# Nanobody variants against a DUF5675 domain-containing protein

The starting design was a nanobody (VHH) that set all three CDR loops against strands and loops of its target, a DUF5675 domain-containing protein from Flavobacteriaceae. All structures and binding effects here came from computation, not experiment.

Target sequence: MLMLKRIYLATAVHGELTLNGKHIAYTIELPWQDNKKRISCVPEGIYVLRKRYSEKFKWYFVLLDVPNRNCILIHPANDAQKELQGCIAPVTQFTAEGKGTESRKTMQKLTNALEPYRINRQIKLCITSNTSENEKQ

Starting nanobody: ELQLVESGGGLVQAGGSLTVSCAASGDISDFDKLGWSRQAPGKERELVAEISVLDRTKYADTVKGRFTISRDNAKNTLYLQMNSLKPEDTAMYYCAAYEEGAGGEYVHWGQGTQVTVSG

Modelled complex:
Amino acid sequence: MLMLKRIYLATAVHGELTLNGKHIAYTIELPWQDNKKRISCVPEGIYVLRKRYSEKFKWYFVLLDVPNRNCILIHPANDAQKELQGCIAPVTQFTAEGKGTESRKTMQKLTNALEPYRINRQIKLCITSNTSENEKQ
Amino acid sequence: ELQLVESGGGLVQAGGSLTVSCAASGDISDFDKLGWSRQAPGKERELVAEISVLDRTKYADTVKGRFTISRDNAKNTLYLQMNSLKPEDTAMYYCAAYEEGAGGEYVHWGQGTQVTVSG
């Protein structure tokens, strides 16, 4: 089970990805803004992931069936505010709110860790937090 | 390349029913979602119905309760059952298959099948 546990901050969301309880990566996202396109991270919940390839990102993942959103990806980025419009970026460590390091290397680690599960064509991501709805804003 | 071929259109009296079908040359379960759109003369193409990889459906308000989208992955076929047809439903109906990715949403369109509702 791939789990993303979030902490909601003023200008970003920080998170930790674990696979079967073992740490894989930290993450950066845009802050929660009521699921508004291009400025908000996506709602908490369970999503199916599909692996895709592009020249820009190399291997990445698409989150399917996100409420009222399209093209929400897990892809490399080190700066949420500059590079994300609702996507999720894995990083090795945080350097500041919404910023991290070595996202490409971290993306390769994530891709390799998930490869054994790709045969079913349904890798699931669970996004959660301990944050109440009032505190996400 | 993926080929989408619609069939089943035709002339129908108001209040009648019609099923349109879309046959795919490739595996429709490989797409992120499937759907039907329509374009009436002088109007922009509009979404009619969608079905996701998890079989969740979404309908335009103008067709809710009257139209049903479904798919048969074994036959690589998408369906739209249209009941209680109205003259306003007259349009060219297009099958669509959607892929989402880094470059945005790419849509594979069929050539369309005409549905005409008279009376």

Numbering runs sequentially along each chain, without an antibody scheme. In CDR1, Asp30 formed a salt bridge with target Arg121, and Asp32 with target Arg50 and Arg52. In CDR2, Ser52 and Arg56 engaged target Asp65, while Val53 and Leu54 made hydrophobic contacts. In CDR3, Glu100 lay against target Asn70 and Cys71, and Ala102 against target Phe57 and Tyr60. Each step mutated the best design so far, called the parent.

## Step 1: Phenylalanine 31 to glutamine

Mutating phenylalanine 31 to glutamine in CDR1 greatly reduced predicted binding. The ring had only grazed target Arg50, yet the variant had no reliable pose. So slight a contact hardly explains the loss; Phe31 may instead have supported the loop's shape.

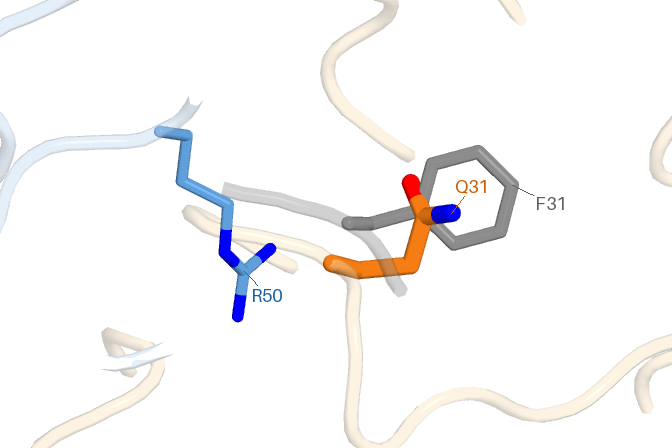
Phenylalanine 31 (gray) to glutamine (orange), laid onto the parent's pose, with target Arg50 (blue). Here and below, any dashes link polar atoms that lie close in one sampled model; the discussion ignores those that don't recur across predictions.

## Step 2: Aspartate 32 to methionine

The aspartate 32 to methionine variant was predicted to bind far worse. Asp32 had paired with target Arg50 and Arg52 and rested against target Leu64. Methionine cannot form salt bridges, which probably explains why no dependable complex emerged.

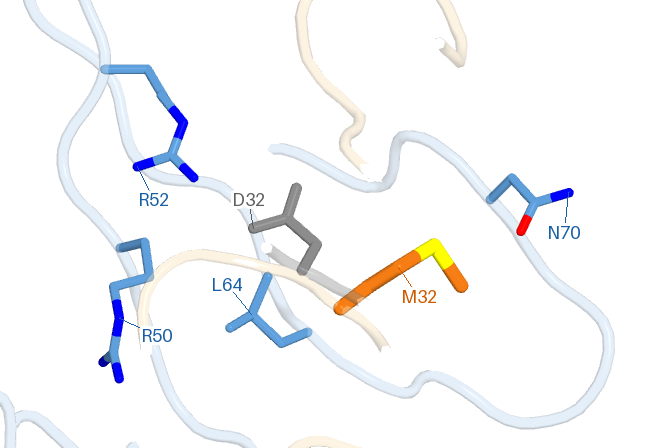
Aspartate 32 to methionine, with target Arg50, Arg52, Leu64 and Asn70.

## Step 3: Valine 53 to threonine

Predicted binding fell sharply on changing valine 53 to threonine in CDR2. Val53 had leaned on target Leu64, whereas the variant's placement was uncertain. Threonine has nearly valine's shape but trades a methyl for a hydroxyl, suggesting that nonpolar character mattered here.

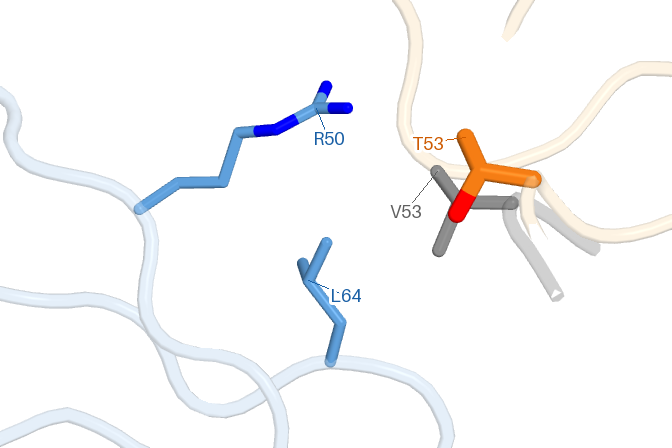
Valine 53 to threonine, overlaid on the parent's pose beside target Arg50 and Leu64.

## Step 4: Valine 53 to lysine

Changing valine 53 to lysine left predicted binding much reduced. The contact with target Leu64 gave way to an unresolved pose. Like threonine, lysine brought polarity to a hydrophobic contact, and nearby target arginines may also have repelled its charge.

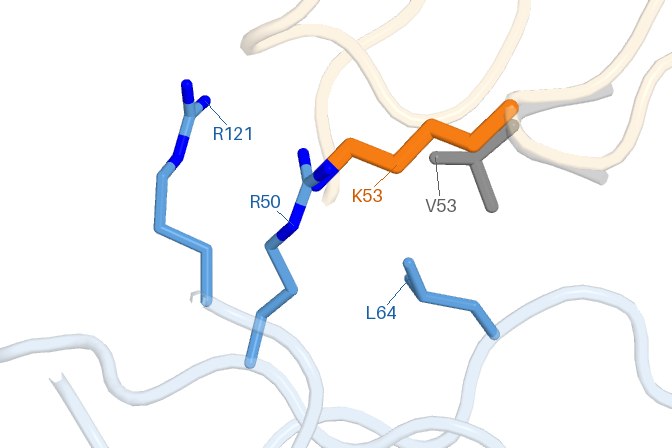
Valine 53 to lysine, overlaid on the parent's pose beside target Arg50, Leu64 and Arg121.

## Step 5: Glutamate 100 to aspartate

Mutating glutamate 100 to aspartate in CDR3 strongly reduced predicted binding. Glu100 had hydrogen-bonded to the backbone of target Cys71 and, through its own backbone, to target Arg52. Aspartate kept the charge but gave no trustworthy pose, perhaps because it reaches one methylene less far.

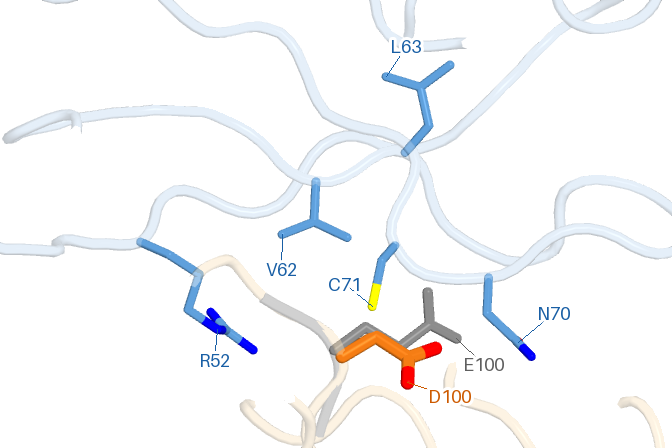
Glutamate 100 to aspartate, with target Arg52, Val62, Asn70 and Cys71.

## Step 6: Aspartate 32 to tyrosine

With aspartate 32 changed to tyrosine, the nanobody was predicted to bind much worse. No clear arrangement replaced the salt bridges to target Arg50 and Arg52. Tyrosine and methionine are both larger than aspartate and neutral, so lost charge, added bulk or both could be responsible.

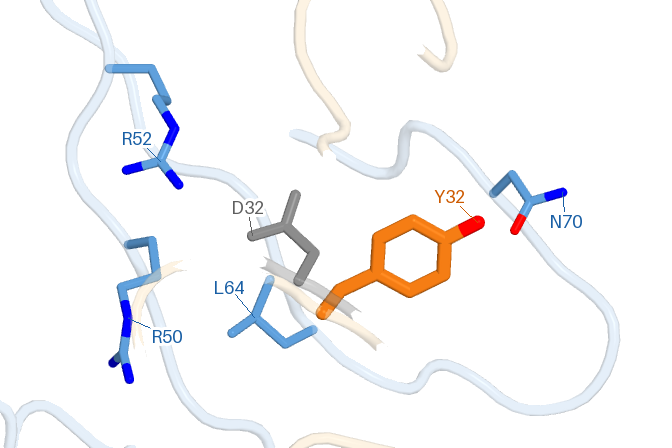
Aspartate 32 to tyrosine, with target Arg50, Arg52, Leu64 and Asn70.

## Step 7: Serine 52 to glutamate

The binder's serine 52 to glutamate mutation brought a large reduction in predicted binding. The small hydroxyl had hydrogen-bonded to target Asp65. A longer, negative side chain would probably repel that carboxylate, and the variant could not be placed reliably.

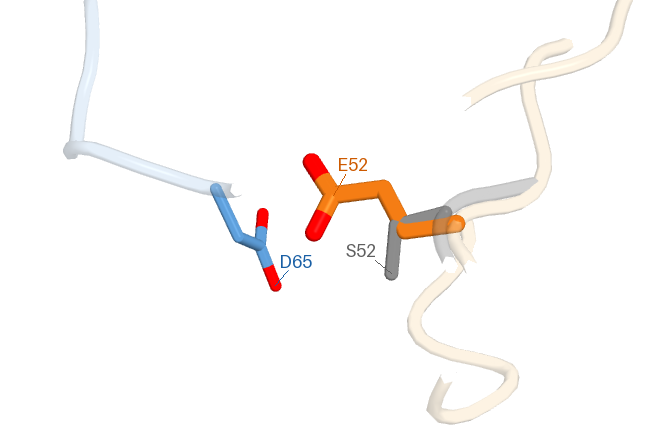
Serine 52 to glutamate, superimposed on the parent's pose near target Asp65.

## Step 8: Leucine 54 to serine

Predicted binding was greatly reduced by mutating leucine 54 to serine. Leu54 had sat against Val48 on a target strand. Small, polar serine probably could not cover that hydrophobic surface, and the variant's binding mode remained undefined.

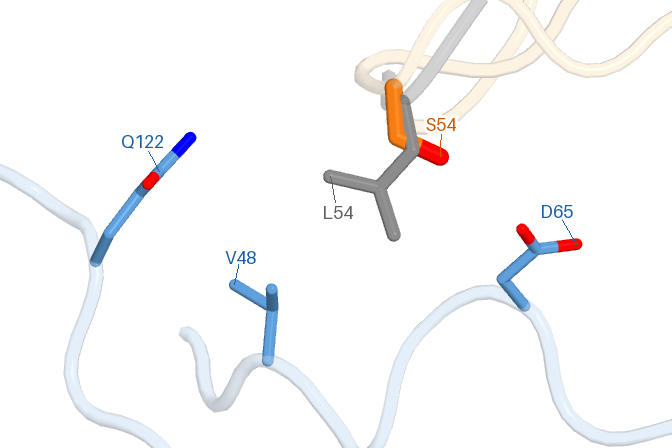
Leucine 54 to serine, superimposed on the parent's pose near target Val48, Asp65 and Gln122.

## Step 9: Lysine 33 to glycine and glycine 101 to aspartate

A variant combining lysine 33 to glycine with glycine 101 to aspartate was predicted to bind far worse. Lys33 had brushed target Asn70, and Gly101 had skimmed target Tyr60, Val62, Cys71 and Leu73. No convincing pose remained. A looser CDR1 or an acid beside that largely nonpolar patch might have contributed, but this step could not separate them.

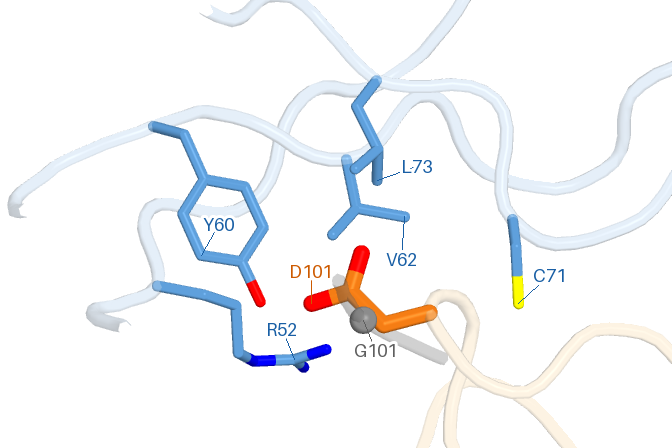
Glycine 101 to aspartate, laid onto the parent's pose with target Arg52, Tyr60, Val62, Cys71 and Leu73.

## Step 10: Lysine 33 to asparagine

Changing lysine 33 to asparagine sharply reduced predicted binding. The variant lacked a credible pose, which lysine's faint contact with target Asn70 does not readily explain. Both replacements at this position removed length and positive charge, so either property may have mattered.

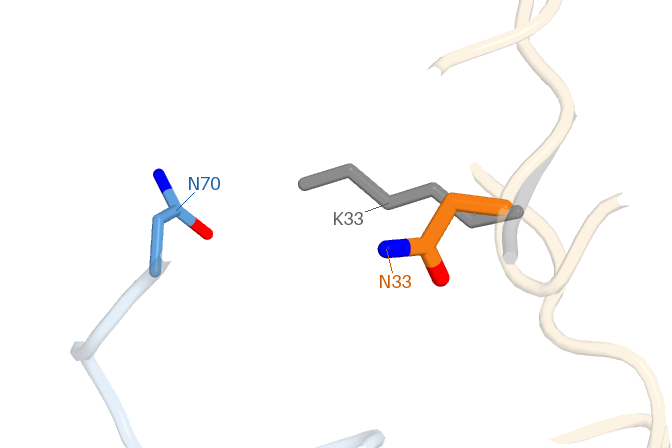
Lysine 33 to asparagine, laid onto the parent's pose with target Asn70.

## Step 11: Glutamate 100 to asparagine and glutamate 105 to aspartate

Together, glutamate 100 to asparagine and glutamate 105 to aspartate reduced predicted binding. Asn100 kept the hydrogen bond to target Cys71 but lost the contacts with target Arg52 and Asn70. Asp105 hydrogen-bonded to target Asn70, which Glu105 had only brushed.

CDR1 contacts shifted too: Asp30 gained a salt bridge to target Arg50, while Asp32 let go of target Arg52 and Leu64 and bonded to the backbone of target Asp65. The new bonds apparently did not offset the losses, though neither mutation could be singled out.

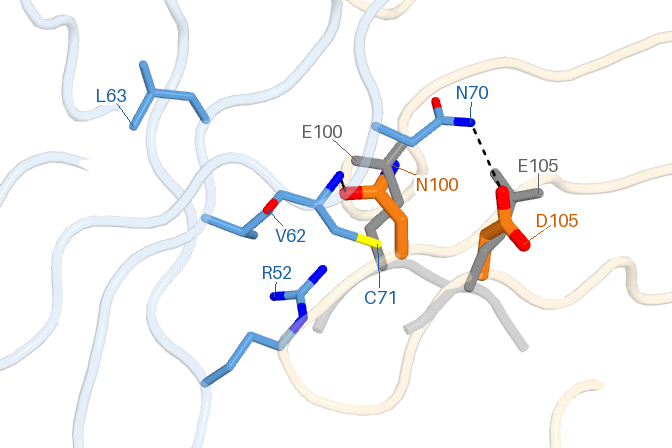
Glutamate 100 to asparagine and glutamate 105 to aspartate, with target Arg52, Asn70 and Cys71.

## Step 12: Glycine 104 to leucine

The glycine 104 to leucine variant was predicted to bind much worse. Gly104 had made marginal contact with target Cys71, and with leucine the pose became uncertain. CDR3 may have needed glycine's small size or backbone freedom. The starting design was still the parent.

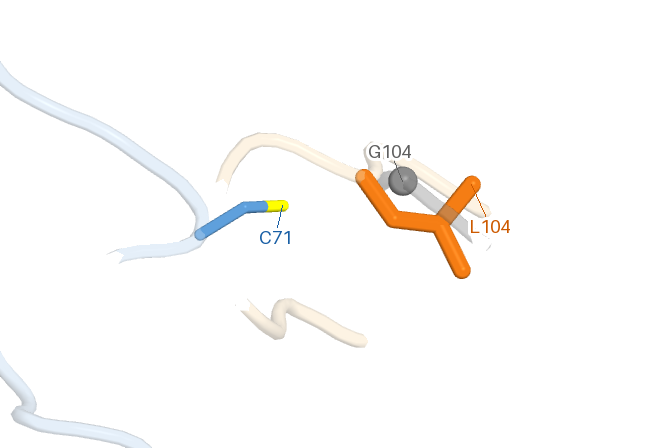
Glycine 104 to leucine, overlaid on the parent's pose beside target Cys71.

## Step 13: Glycine 101 to arginine

Mutating glycine 101 to arginine improved predicted binding, and this variant became the parent. Where glycine had skimmed the patch around target Tyr60 and Val62, Arg101 lay against target Arg52 despite their like charges. Arginines can associate through their flat guanidinium groups, so added packing may have outweighed the repulsion.

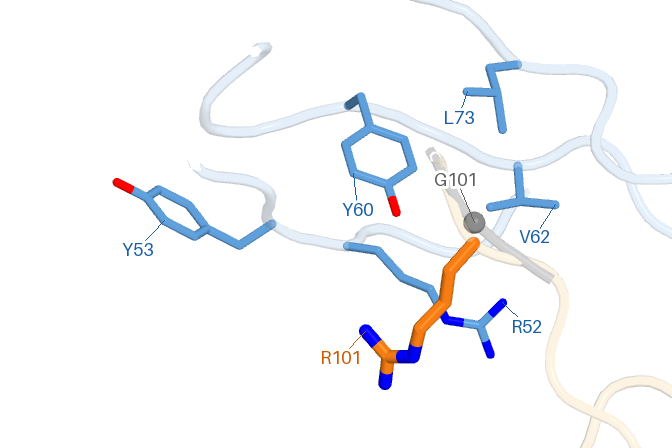
Glycine 101 to arginine, with target Arg52, Tyr53, Tyr60, Val62 and Leu73.

## Step 14: Glutamate 99 to isoleucine

Predicted binding improved with glutamate 99 to isoleucine, which was carried forward alongside Arg101. Both side chains only grazed target Arg52, and binder Val53 lost its contact with target Leu64. The contacts therefore do not explain the gain; the branched side chain may have steadied CDR3.

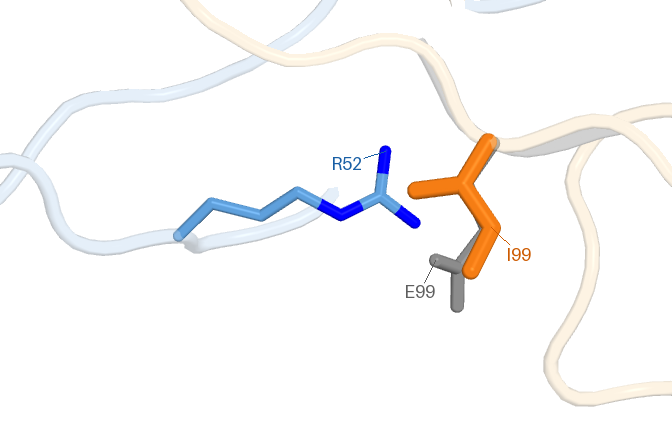
Glutamate 99 to isoleucine, with target Arg52.

## Step 15: Threonine 57 to isoleucine and glutamate 105 to leucine

The variant pairing threonine 57 to isoleucine with glutamate 105 to leucine was predicted to bind better, and both mutations were kept. Position 57 had no consistent target contact before or after, and position 105 stayed in light contact with target Asn70 and Cys71. Binder Glu100 exchanged its contact with target Asn70 for one with target Val62. CDR3 may have settled differently, but neither mutation could be credited alone.

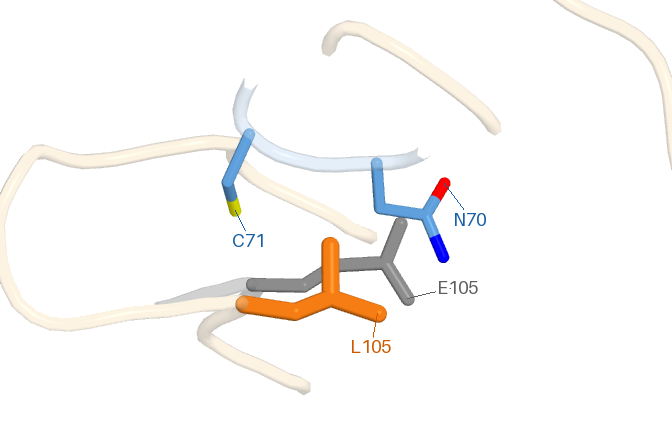
Glutamate 105 to leucine, with target Asn70 and Cys71.

## Step 16: Arginine 56 to lysine

Changing arginine 56 to lysine left predicted binding essentially unchanged, so the parent was retained. In this parent, Arg56 rested against target Asp65 without its original salt bridge, and lysine did likewise. Either long, positive side chain seemed to suit that acidic neighbor.

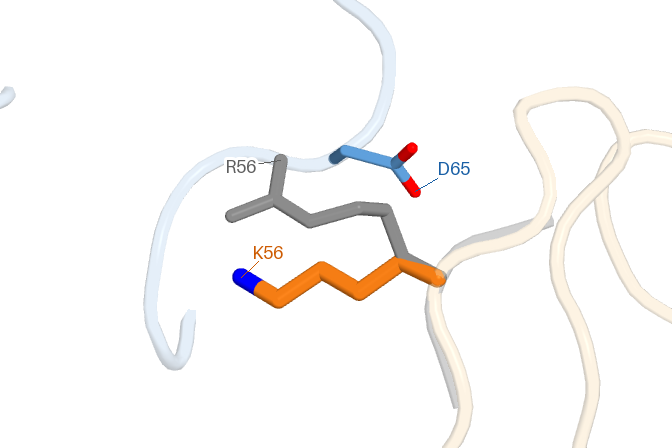
Arginine 56 to lysine, with target Asp65.

## The resulting design and the target's preferences

The best design came from step 15 and carried Ile57, Ile99, Arg101 and Leu105. It was predicted to bind far better than the start, with a confidently modelled interface.

Final nanobody: ELQLVESGGGLVQAGGSLTVSCAASGDISDFDKLGWSRQAPGKERELVAEISVLDRIKYADTVKGRFTISRDNAKNTLYLQMNSLKPEDTAMYYCAAYIERAGGLYVHWGQGTQVTVSG

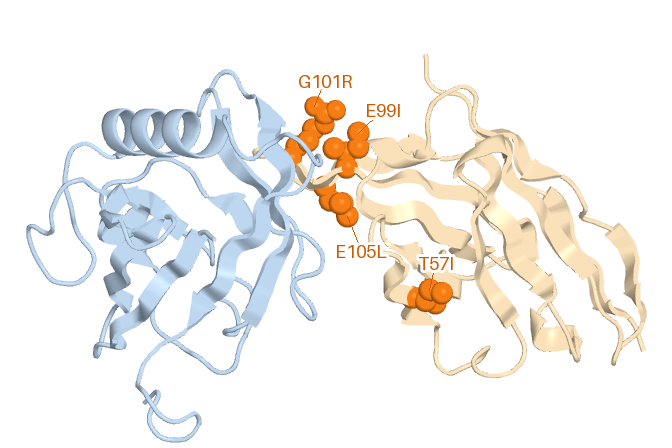
The final complex, with the target pale blue, the binder pale orange and side chains differing from the start as orange spheres.

The predictions favored a compact acid at binder position 32, facing target Arg50 and Arg52. They also favored keeping its neighbors Phe31 and Lys33, which in the final model hydrogen-bonded to target Arg50 (through the Phe31 backbone) and Asn70, respectively. In CDR2, they favored a small hydroxyl at 52 for target Asp65 and nonpolar side chains at 53 and 54, which ended against target Arg50, Val48 and Leu64. Position 56 accepted arginine or lysine.

In CDR3, the preferred residues were glutamate at 100, reaching the backbone of target Cys71, and isoleucine at 99 and arginine at 101, near target Arg52. Ala102 kept its place against target Phe57 and Tyr60 but was never varied. Binder Ile57 and Leu105 were supported only as a pair.

The predictions argued against bulky neutral residues at binder position 32, an acid facing target Asp65, polar residues at 53 or 54, shortening at 100 and bulk at 104. Light contact did not make a position safe to change: such sites gave both the predicted gains and several large losses.